Fitting a nanobody to a helical face of a YlbF family regulator

The site on this YlbF family regulator from Tepidibacter mixes two kinds of chemistry. Its helices display phenylalanine, methionine and leucine among glutamine, asparagine and lysine, so a binder has to cover greasy surface without stranding the polar groups beside it.

Target sequence: MNNKTKELVEFICDTDEFMNLKNAKRNIDKNKNLKKQVDDFKKRQLKMQKSKLSKEQLNSEMMRLNNDFKALHEIPQVTEFFQSTKEFNNMMFNLFKEINILLDSKLNSKK

Starting nanobody: QVQLVESGGGLVQAGGSLRLSCGASGTPYRPKRMGWYRQASGKQRELVASITSDGTTNYADSVKGRFTISRDNAKNTVYLQMNSLKPEDTAVYYCKADILVLGYLIDYWGQGTQVTVSS

Co-folded model of the target and the binder:
């Protein structure tokens, strides 16, 4: 990553949205059993997205994920983490939107 | 905020067709998977069809050969072409998008659109 990209990442890391997300992640990671549950859920979600599962395998895994997701989201630390992730995504959307506005302005600037 | 905007629901006679659309906005990320679920009154929500960003599709057995899912990645929009509709297809149809944020897939759902198939 070049120096300009590193500066942008540091700016993002200083936002309230990223700080809240990082704190929520730490609260999960403090509990070994909770960390394992969240990590396992993440791996299962990604495996389902990446691999070309058979129809039977996909249905079975989606049913298991739905049940595990319900139970996991009853835990306050998990709810806060996923909510913080959504808030961070919204901030990133606004950042990309601002970048596009500035680039459009530069493209249309007079000379 | 991520928003899923659904359209195309309604009332149709058996044997007829409908086309559902769902656009995902409010994210810089392309959804890894988009799809349609349905929930008939008093029943559990079930998968109807899904499609990945690389075009891999999956269909419930009950809709195979009658429904076609497709996707426009440039618009983050998913479509469900529903042909040869039957009264048992009557349900609220929900759009879902799975968006990868920092290695976590975050599920987003639409508000649902009613599809009613009269006999």
């Amino acid at each position: 990553m070049n120096n300009k990209t590193k500066e942008l990442v540091e700016f993002i890391c200083d936002t309230d949205e990223f700080m809240n997300l990082k704190n929520a992640k730490r609260n999960i990671d403090k509990n070994k059993n909770l960390k394992k549950q969240v990590d396992d859920f993440k791996k299962r979600q990604l495996k389902m997205q990446k691999s070309k599962l058979s129809k039977e395998q996909l249905n079975s895994e989606m049913m298991r994920l739905n049940n595990d997701f319900k139970a996991l989201h009853e835990i306050p630390q998990v709810t806060e983490f996923f909510q913080s992730t959504k808030e961070f995504n919204n901030m990133m959307f606004n950042l990309f939107k601002e970048i596009n506005i500035l680039l459009d302005s530069k493209l249309n600037s007079k000379k | 905020q991520v928003q899923l905007v659904e359209s195309g629901g309604g009332l149709v006679q058996a044997g007829g067709s409908l086309r559902l659309s769902c656009g995902a906005s409010g994210t810089p990320y392309r959804p890894k998977r988009m799809g349609w679920y349905r929930q008939a009154s008093g029943k559990q929500r079930e998968l109807v069809a899904s499609i990945t960003s690389d075009g891999t599709t999956n269909y419930a057995d009950s809709v195979k050969g009658r429904f076609t899912i497709s996707r426009d990645n440039a618009k983050n929009t998913v479509y469900l072409q529903m042909n040869s509709l039957k009264p048992e297809d009557t349900a609220v149809y929900y759009c879902k998008a799975d968006i990868l944020v920092l290695g976590y897939l975050i599920d987003y759902w639409g508000q649902g659109t009613q599809v009613t198939v009269s006999s």

Every structure and outcome here is computed, and none is measured. Numbering is sequential along each chain, not by an antibody scheme. Each variant is compared with the parent, the best design so far, and its mutations carry forward only if it becomes the new parent.

Binding to the target under K32E and V101I is predicted to improve. In CDR1, residue 32 only grazes target Q49 with either charge. In CDR3, I101 lies against target T85 and N89 as valine does, and the backbone of binder G26 gains a hydrogen bond to that N89. The extra carbon may fill space better, but this variant cannot separate the two mutations. Both enter the parent.

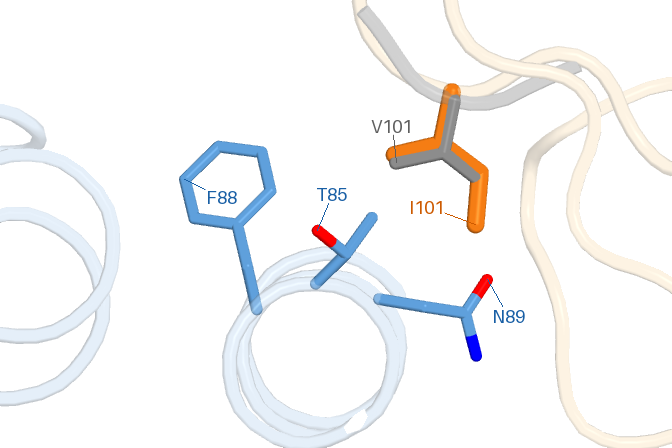
V101I beside target T85, F88 and N89, with the old side chain gray, the new one orange and target residues blue. Dashes in these pictures mark polar contacts in a single prediction; the description keeps to bonds found in a majority of the models.

The D107Y mutation boosts predicted affinity. The CDR3 aspartate hardly reaches target F69 and K86, whereas tyrosine rests against target Q45 and hydrogen bonds to it. A ring with a polar tip plausibly spans a gap that the short acid leaves open. This variant becomes the parent.

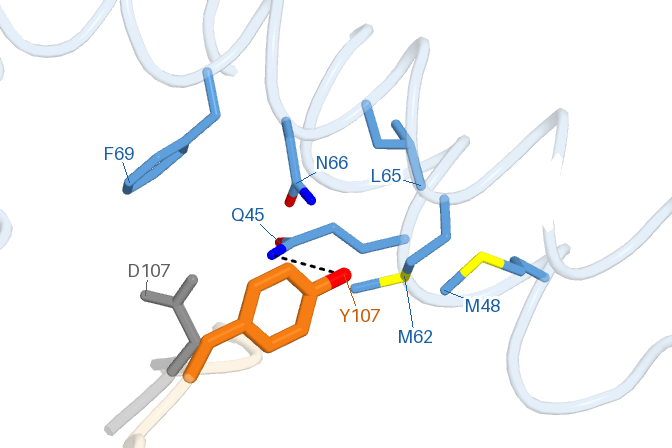
D107Y among target Q45, L65, N66 and F69.

Modelled affinity after G26R and L105Y stands below that of the parent. In CDR1, R26 trades the backbone hydrogen bond to target N89 for contact with target F93. In CDR3, Y105 keeps leucine's contacts with target Q45 and Q49 and adds L46. The wider contact brings no net benefit, and either mutation could be responsible.

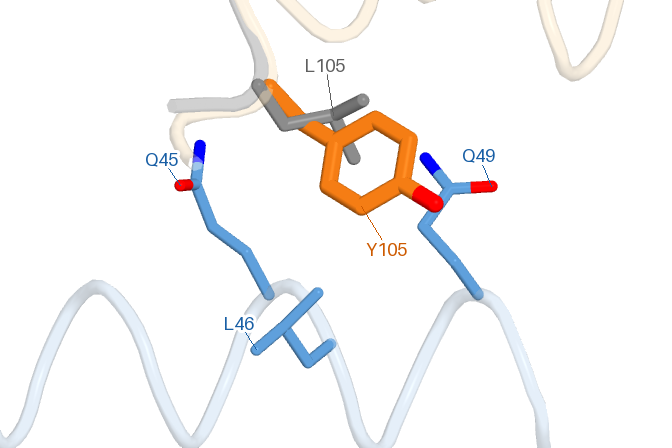
L105Y beside target Q45, L46 and Q49.

Computed affinity following Y107N turns out lower. Asparagine gives up the packing and hydrogen bond at target Q45, and binder D61 loses a salt bridge to target K55. Like aspartate, it seems too short for this position.

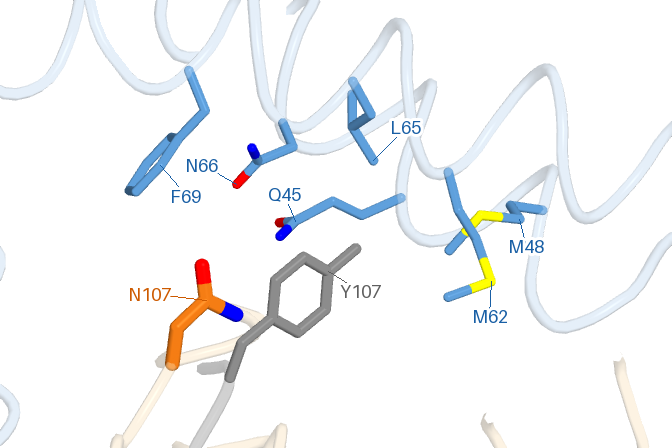
Y107N among target Q45, L65, N66 and F69.

N58L yields a binder predicted to be equivalent to the parent. This CDR2 position leans on target K55 and L58 with either side chain, so added hydrophobicity appears to buy nothing. Asparagine stays.

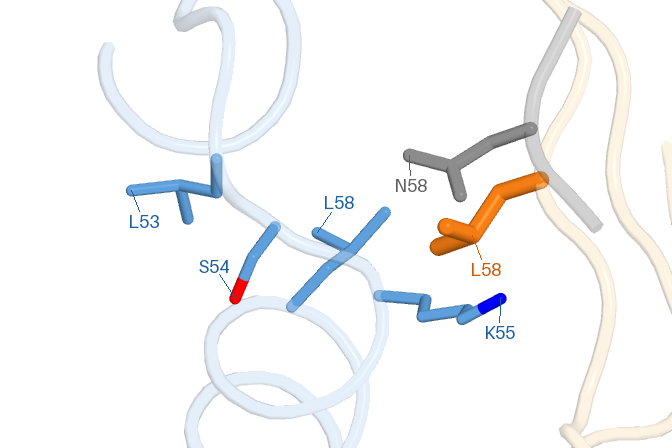
N58L beside target K55 and L58.

Binding under Y108R is predicted to be impaired. The CDR3 tyrosine lies along target K86, and arginine puts a positive charge next to that lysine. Repulsion and the loss of the ring may both contribute.

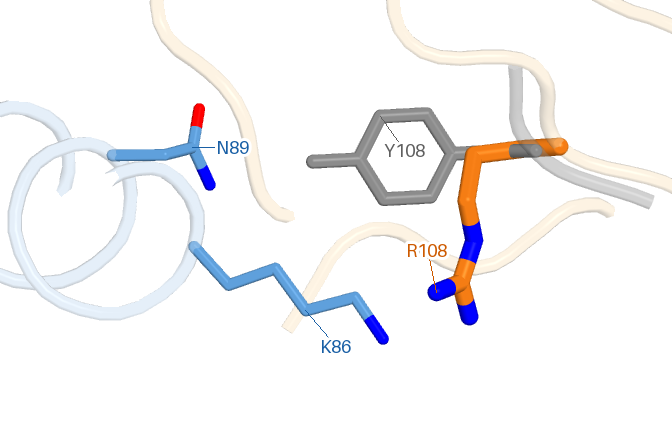
Y108R beside target K86 and N89.

Together, R33N and I106L compromise expected affinity. In CDR1, R33 hydrogen bonds to both the side chain and backbone of target Q49, which asparagine scarcely reaches. In CDR3, L106 retains isoleucine's contacts with target F82, T85 and K86. The lost bonds suggest a cost at position 33, though the pair leaves this unsettled.

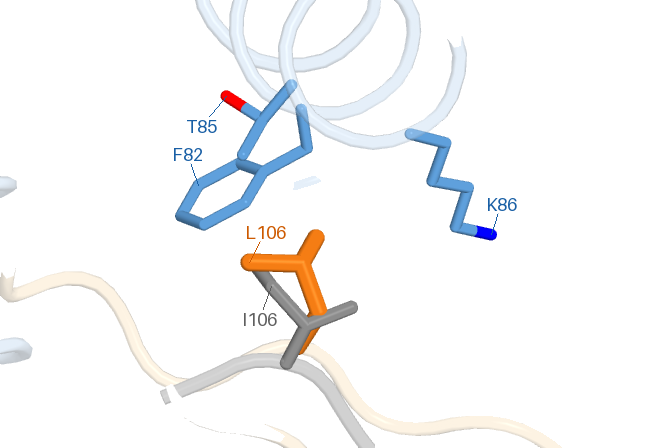
I106L beside target F82, T85 and K86.

Predicted affinity after D98N and Y108W stands below the parent's. The CDR3 aspartate hydrogen bonds to target Q49, while asparagine makes no lasting contact, and binder R33 stops packing against Q49. Tryptophan still lies on target K86. The loss cannot be assigned to either mutation alone.

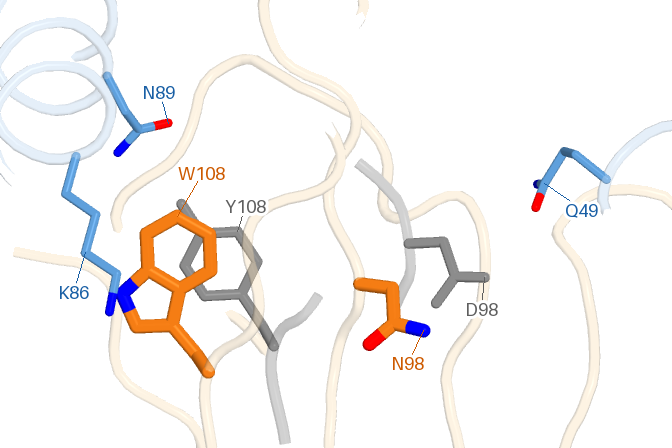
Y108W and D98N with target Q49, K86 and N89.

Modelled affinity following P28F and I101D turns out far lower. In the parent, CDR1 P28 nestles against target M92, F93 and F96, and binder I101 covers target T85 and N89. The variant cannot be placed reliably on the target, so its contacts are unknown. Losing proline's rigid shape and burying an acid are both plausible causes.

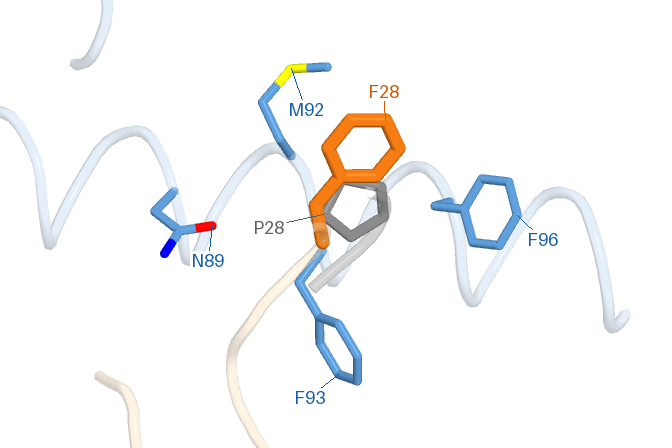
P28F beside target M92, F93 and F96.

Y108M yields what is predicted to be a looser binder. Methionine still touches target K86, so the contacts do not explain the drop. One possibility is that a flat aromatic ring suits the lysine better than a flexible chain does.

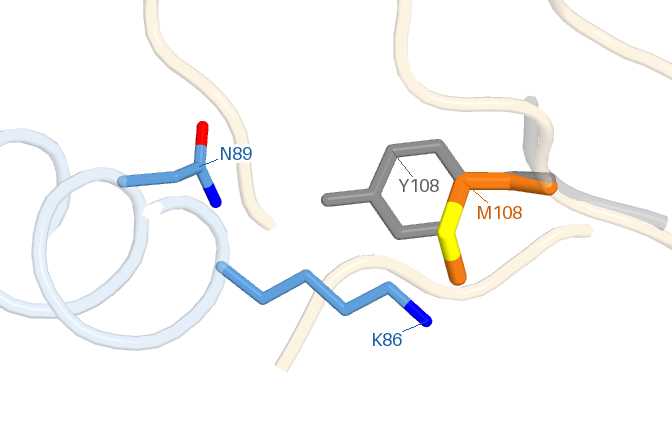
Y108M beside target K86 and N89.

Computed binding under G103L is impaired. This CDR3 glycine skims target K42 and L46, and leucine only skims K42. Elsewhere, binder R33 shifts its packing from target Q49 to M62, and binder Y37 picks up target M63 and N66. No clear cause emerges, although the loop may need glycine's backbone freedom.

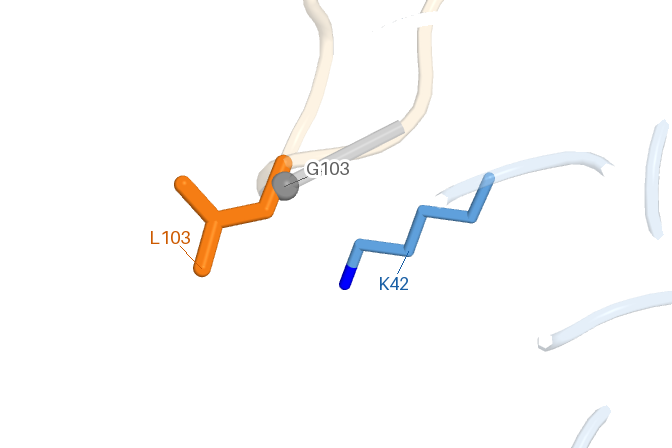
G103L beside target K42.

The D98Y mutation compromises predicted affinity. The hydrogen bond to target Q49 disappears, and the ring makes only glancing contact with target Q49 and M62. Binder Y107 gains contact with target F69, but this apparently does not make up for losing the small acid.

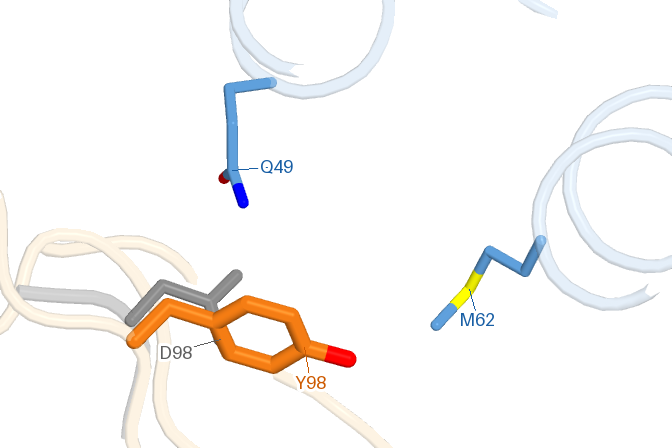
D98Y beside target Q49 and M62.

Expected affinity after L105G stands above that of the parent. Glycine gives up leucine's packing against target Q45 and Q49 but keeps the backbone hydrogen bond to Q45. Framework Y37 now meets target M63 and hydrogen bonds to target N66, and binder N58 bonds to target N59. Removing bulk may let the nanobody settle closer along that helix. This variant becomes the parent.

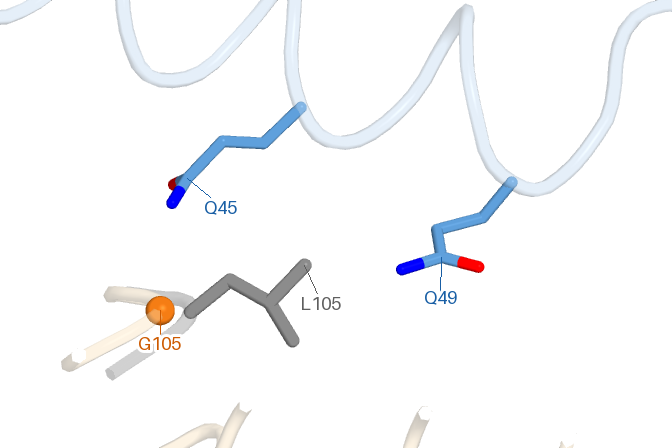
L105G beside target Q45 and Q49.

Predicted affinity following T27Q and P28E turns out far lower. In the parent's CDR1, T27 hydrogen bonds to target N89, and P28 sits on target M92, F93 and F96. No trustworthy arrangement of the complex emerges for the variant. Glutamate is probably a poor match for that greasy patch, but its effect is not separated from that of T27Q.

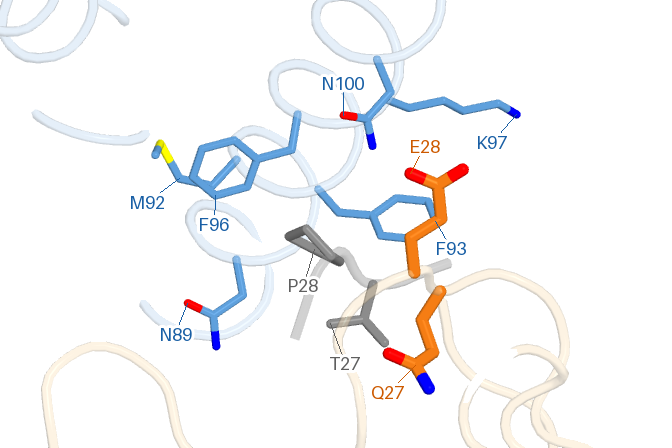
P28E and T27Q with target N89, M92, F93 and F96.

E32K yields a binder modelled as equivalent to the parent. Either side chain just brushes target Q49, and glutamate stays. The indifference to this reversal suggests that V101I supplies the gain in the first variant, although the surrounding design has since changed.

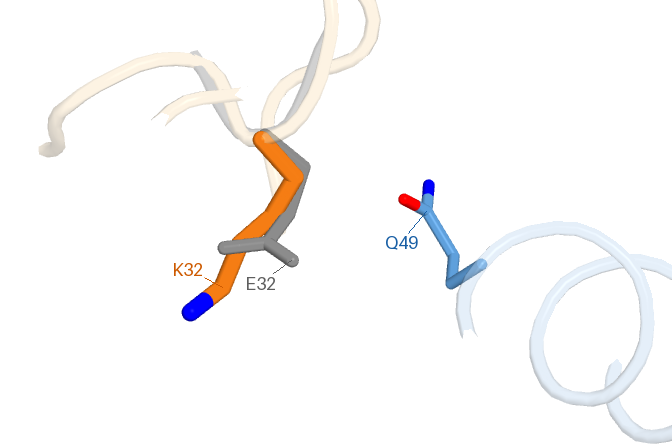
E32K beside target Q49.

Binding under R33N alone is predicted to be impaired. Arginine hydrogen bonds to target Q49 and lies against target M62, while asparagine makes only faint contact with target M48 and Q49. The position seems to need length as well as a hydrogen bond donor.

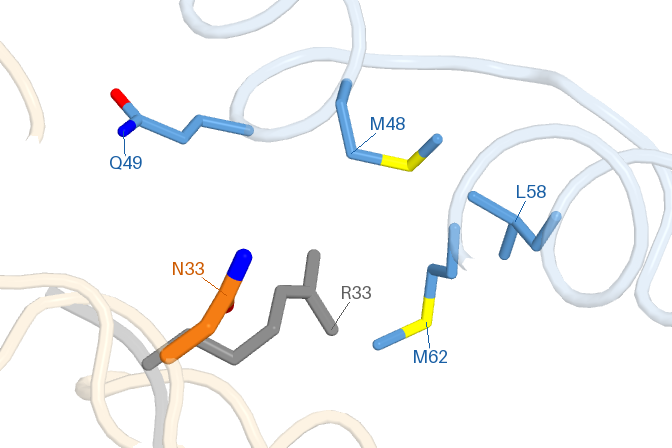
R33N among target M48, Q49 and M62.

The Y107H mutation compromises computed affinity. In this parent, tyrosine fits against target F41, L65, N66 and F69 while bonding to Q45. Histidine keeps only that bond and the F69 contact, and binder G105 loses its backbone bond to target Q45. The smaller, more polar ring probably underfills this largely hydrophobic hollow.

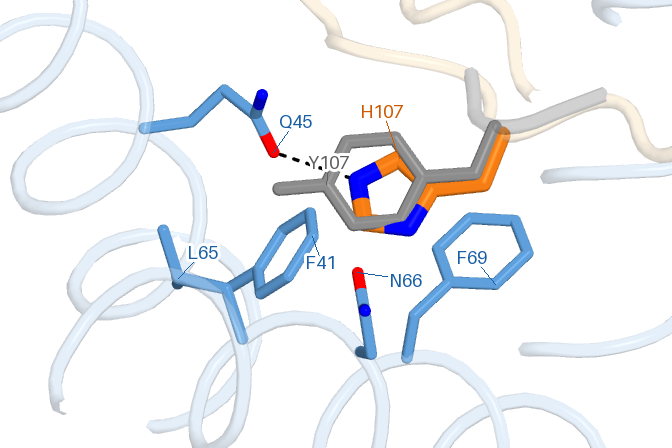
Y107H among target F41, Q45, L65, N66 and F69.

Modelled affinity after D98R stands far below the parent's. Aspartate now only skirts target M48 and Q49, and arginine makes little contact either. Yet binder R33 loses its hydrogen bond to target Q49, and framework Y37 and L47 come off target M63 and N59, respectively. A long cation may repel R33 or crowd the interface where a small acid helps organize it.

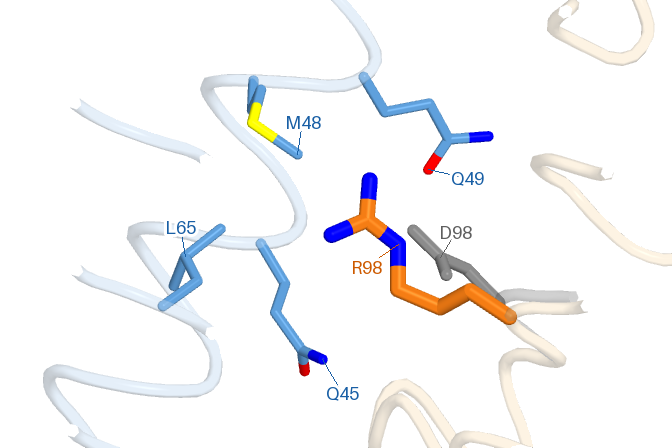
D98R among target Q45, M48, Q49 and L65.

I101F yields a far looser binder in the prediction. Phenylalanine still meets target T85 and N89, but binder T27 loses its bond to N89, binder P28 leaves target M92, and binder I106 leaves target K86. The ring is probably too bulky and displaces its neighbours in both loops.

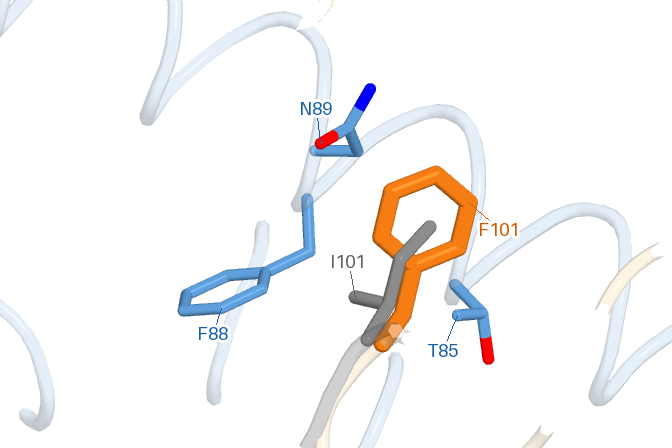
I101F beside target T85, F88 and N89.

The best design overall carries K32E, V101I, L105G and D107Y. It is predicted to bind far better than the starting nanobody, and its interface is modelled with confidence.

Final sequence: QVQLVESGGGLVQAGGSLRLSCGASGTPYRPERMGWYRQASGKQRELVASITSDGTTNYADSVKGRFTISRDNAKNTVYLQMNSLKPEDTAVYYCKADILILGYGIYYWGQGTQVTVSS

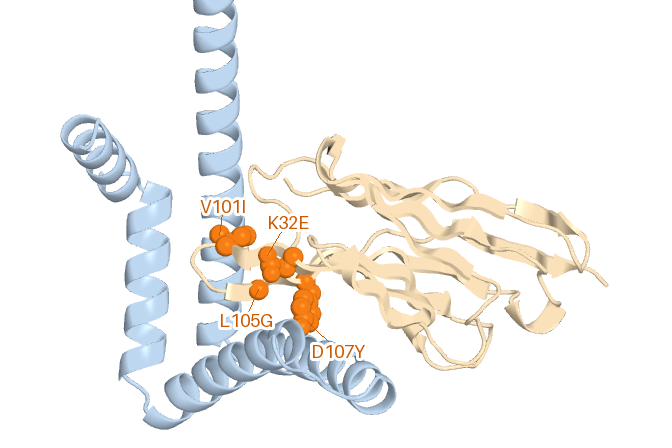
The final complex, with the target pale blue, the binder pale orange and side chains that differ from the start as orange spheres.

The predictions favor a CDR3 whose side chains are closely matched to the space available. Position 107 does best with tyrosine, whose ring covers target F41, L65 and F69 while the residue hydrogen bonds to target Q45. Position 105 does best as glycine, reaching that same glutamine through its backbone. Position 101 suits a medium, branched hydrophobe against target T85 and N89, and position 108 suits tyrosine along target K86. Binder D98 and G103 are worth keeping despite their slight direct contact.

In CDR1, the predictions favor the long R33 reaching target Q49 and M62, and the compact P28 on target M92, F93 and F96, though the evidence for proline comes only from paired mutations. Binder L102, Y104 and I106 cover further target phenylalanines, and framework Y37 and L47 extend the interface. Positions 32 and 58 tolerate the changes tried. The changes to avoid are large side chains at 98 or 103, an aromatic ring at 101, shorter ones at 33 or 107, a flexible chain at 108, and positive charge at 98 or beside target K86.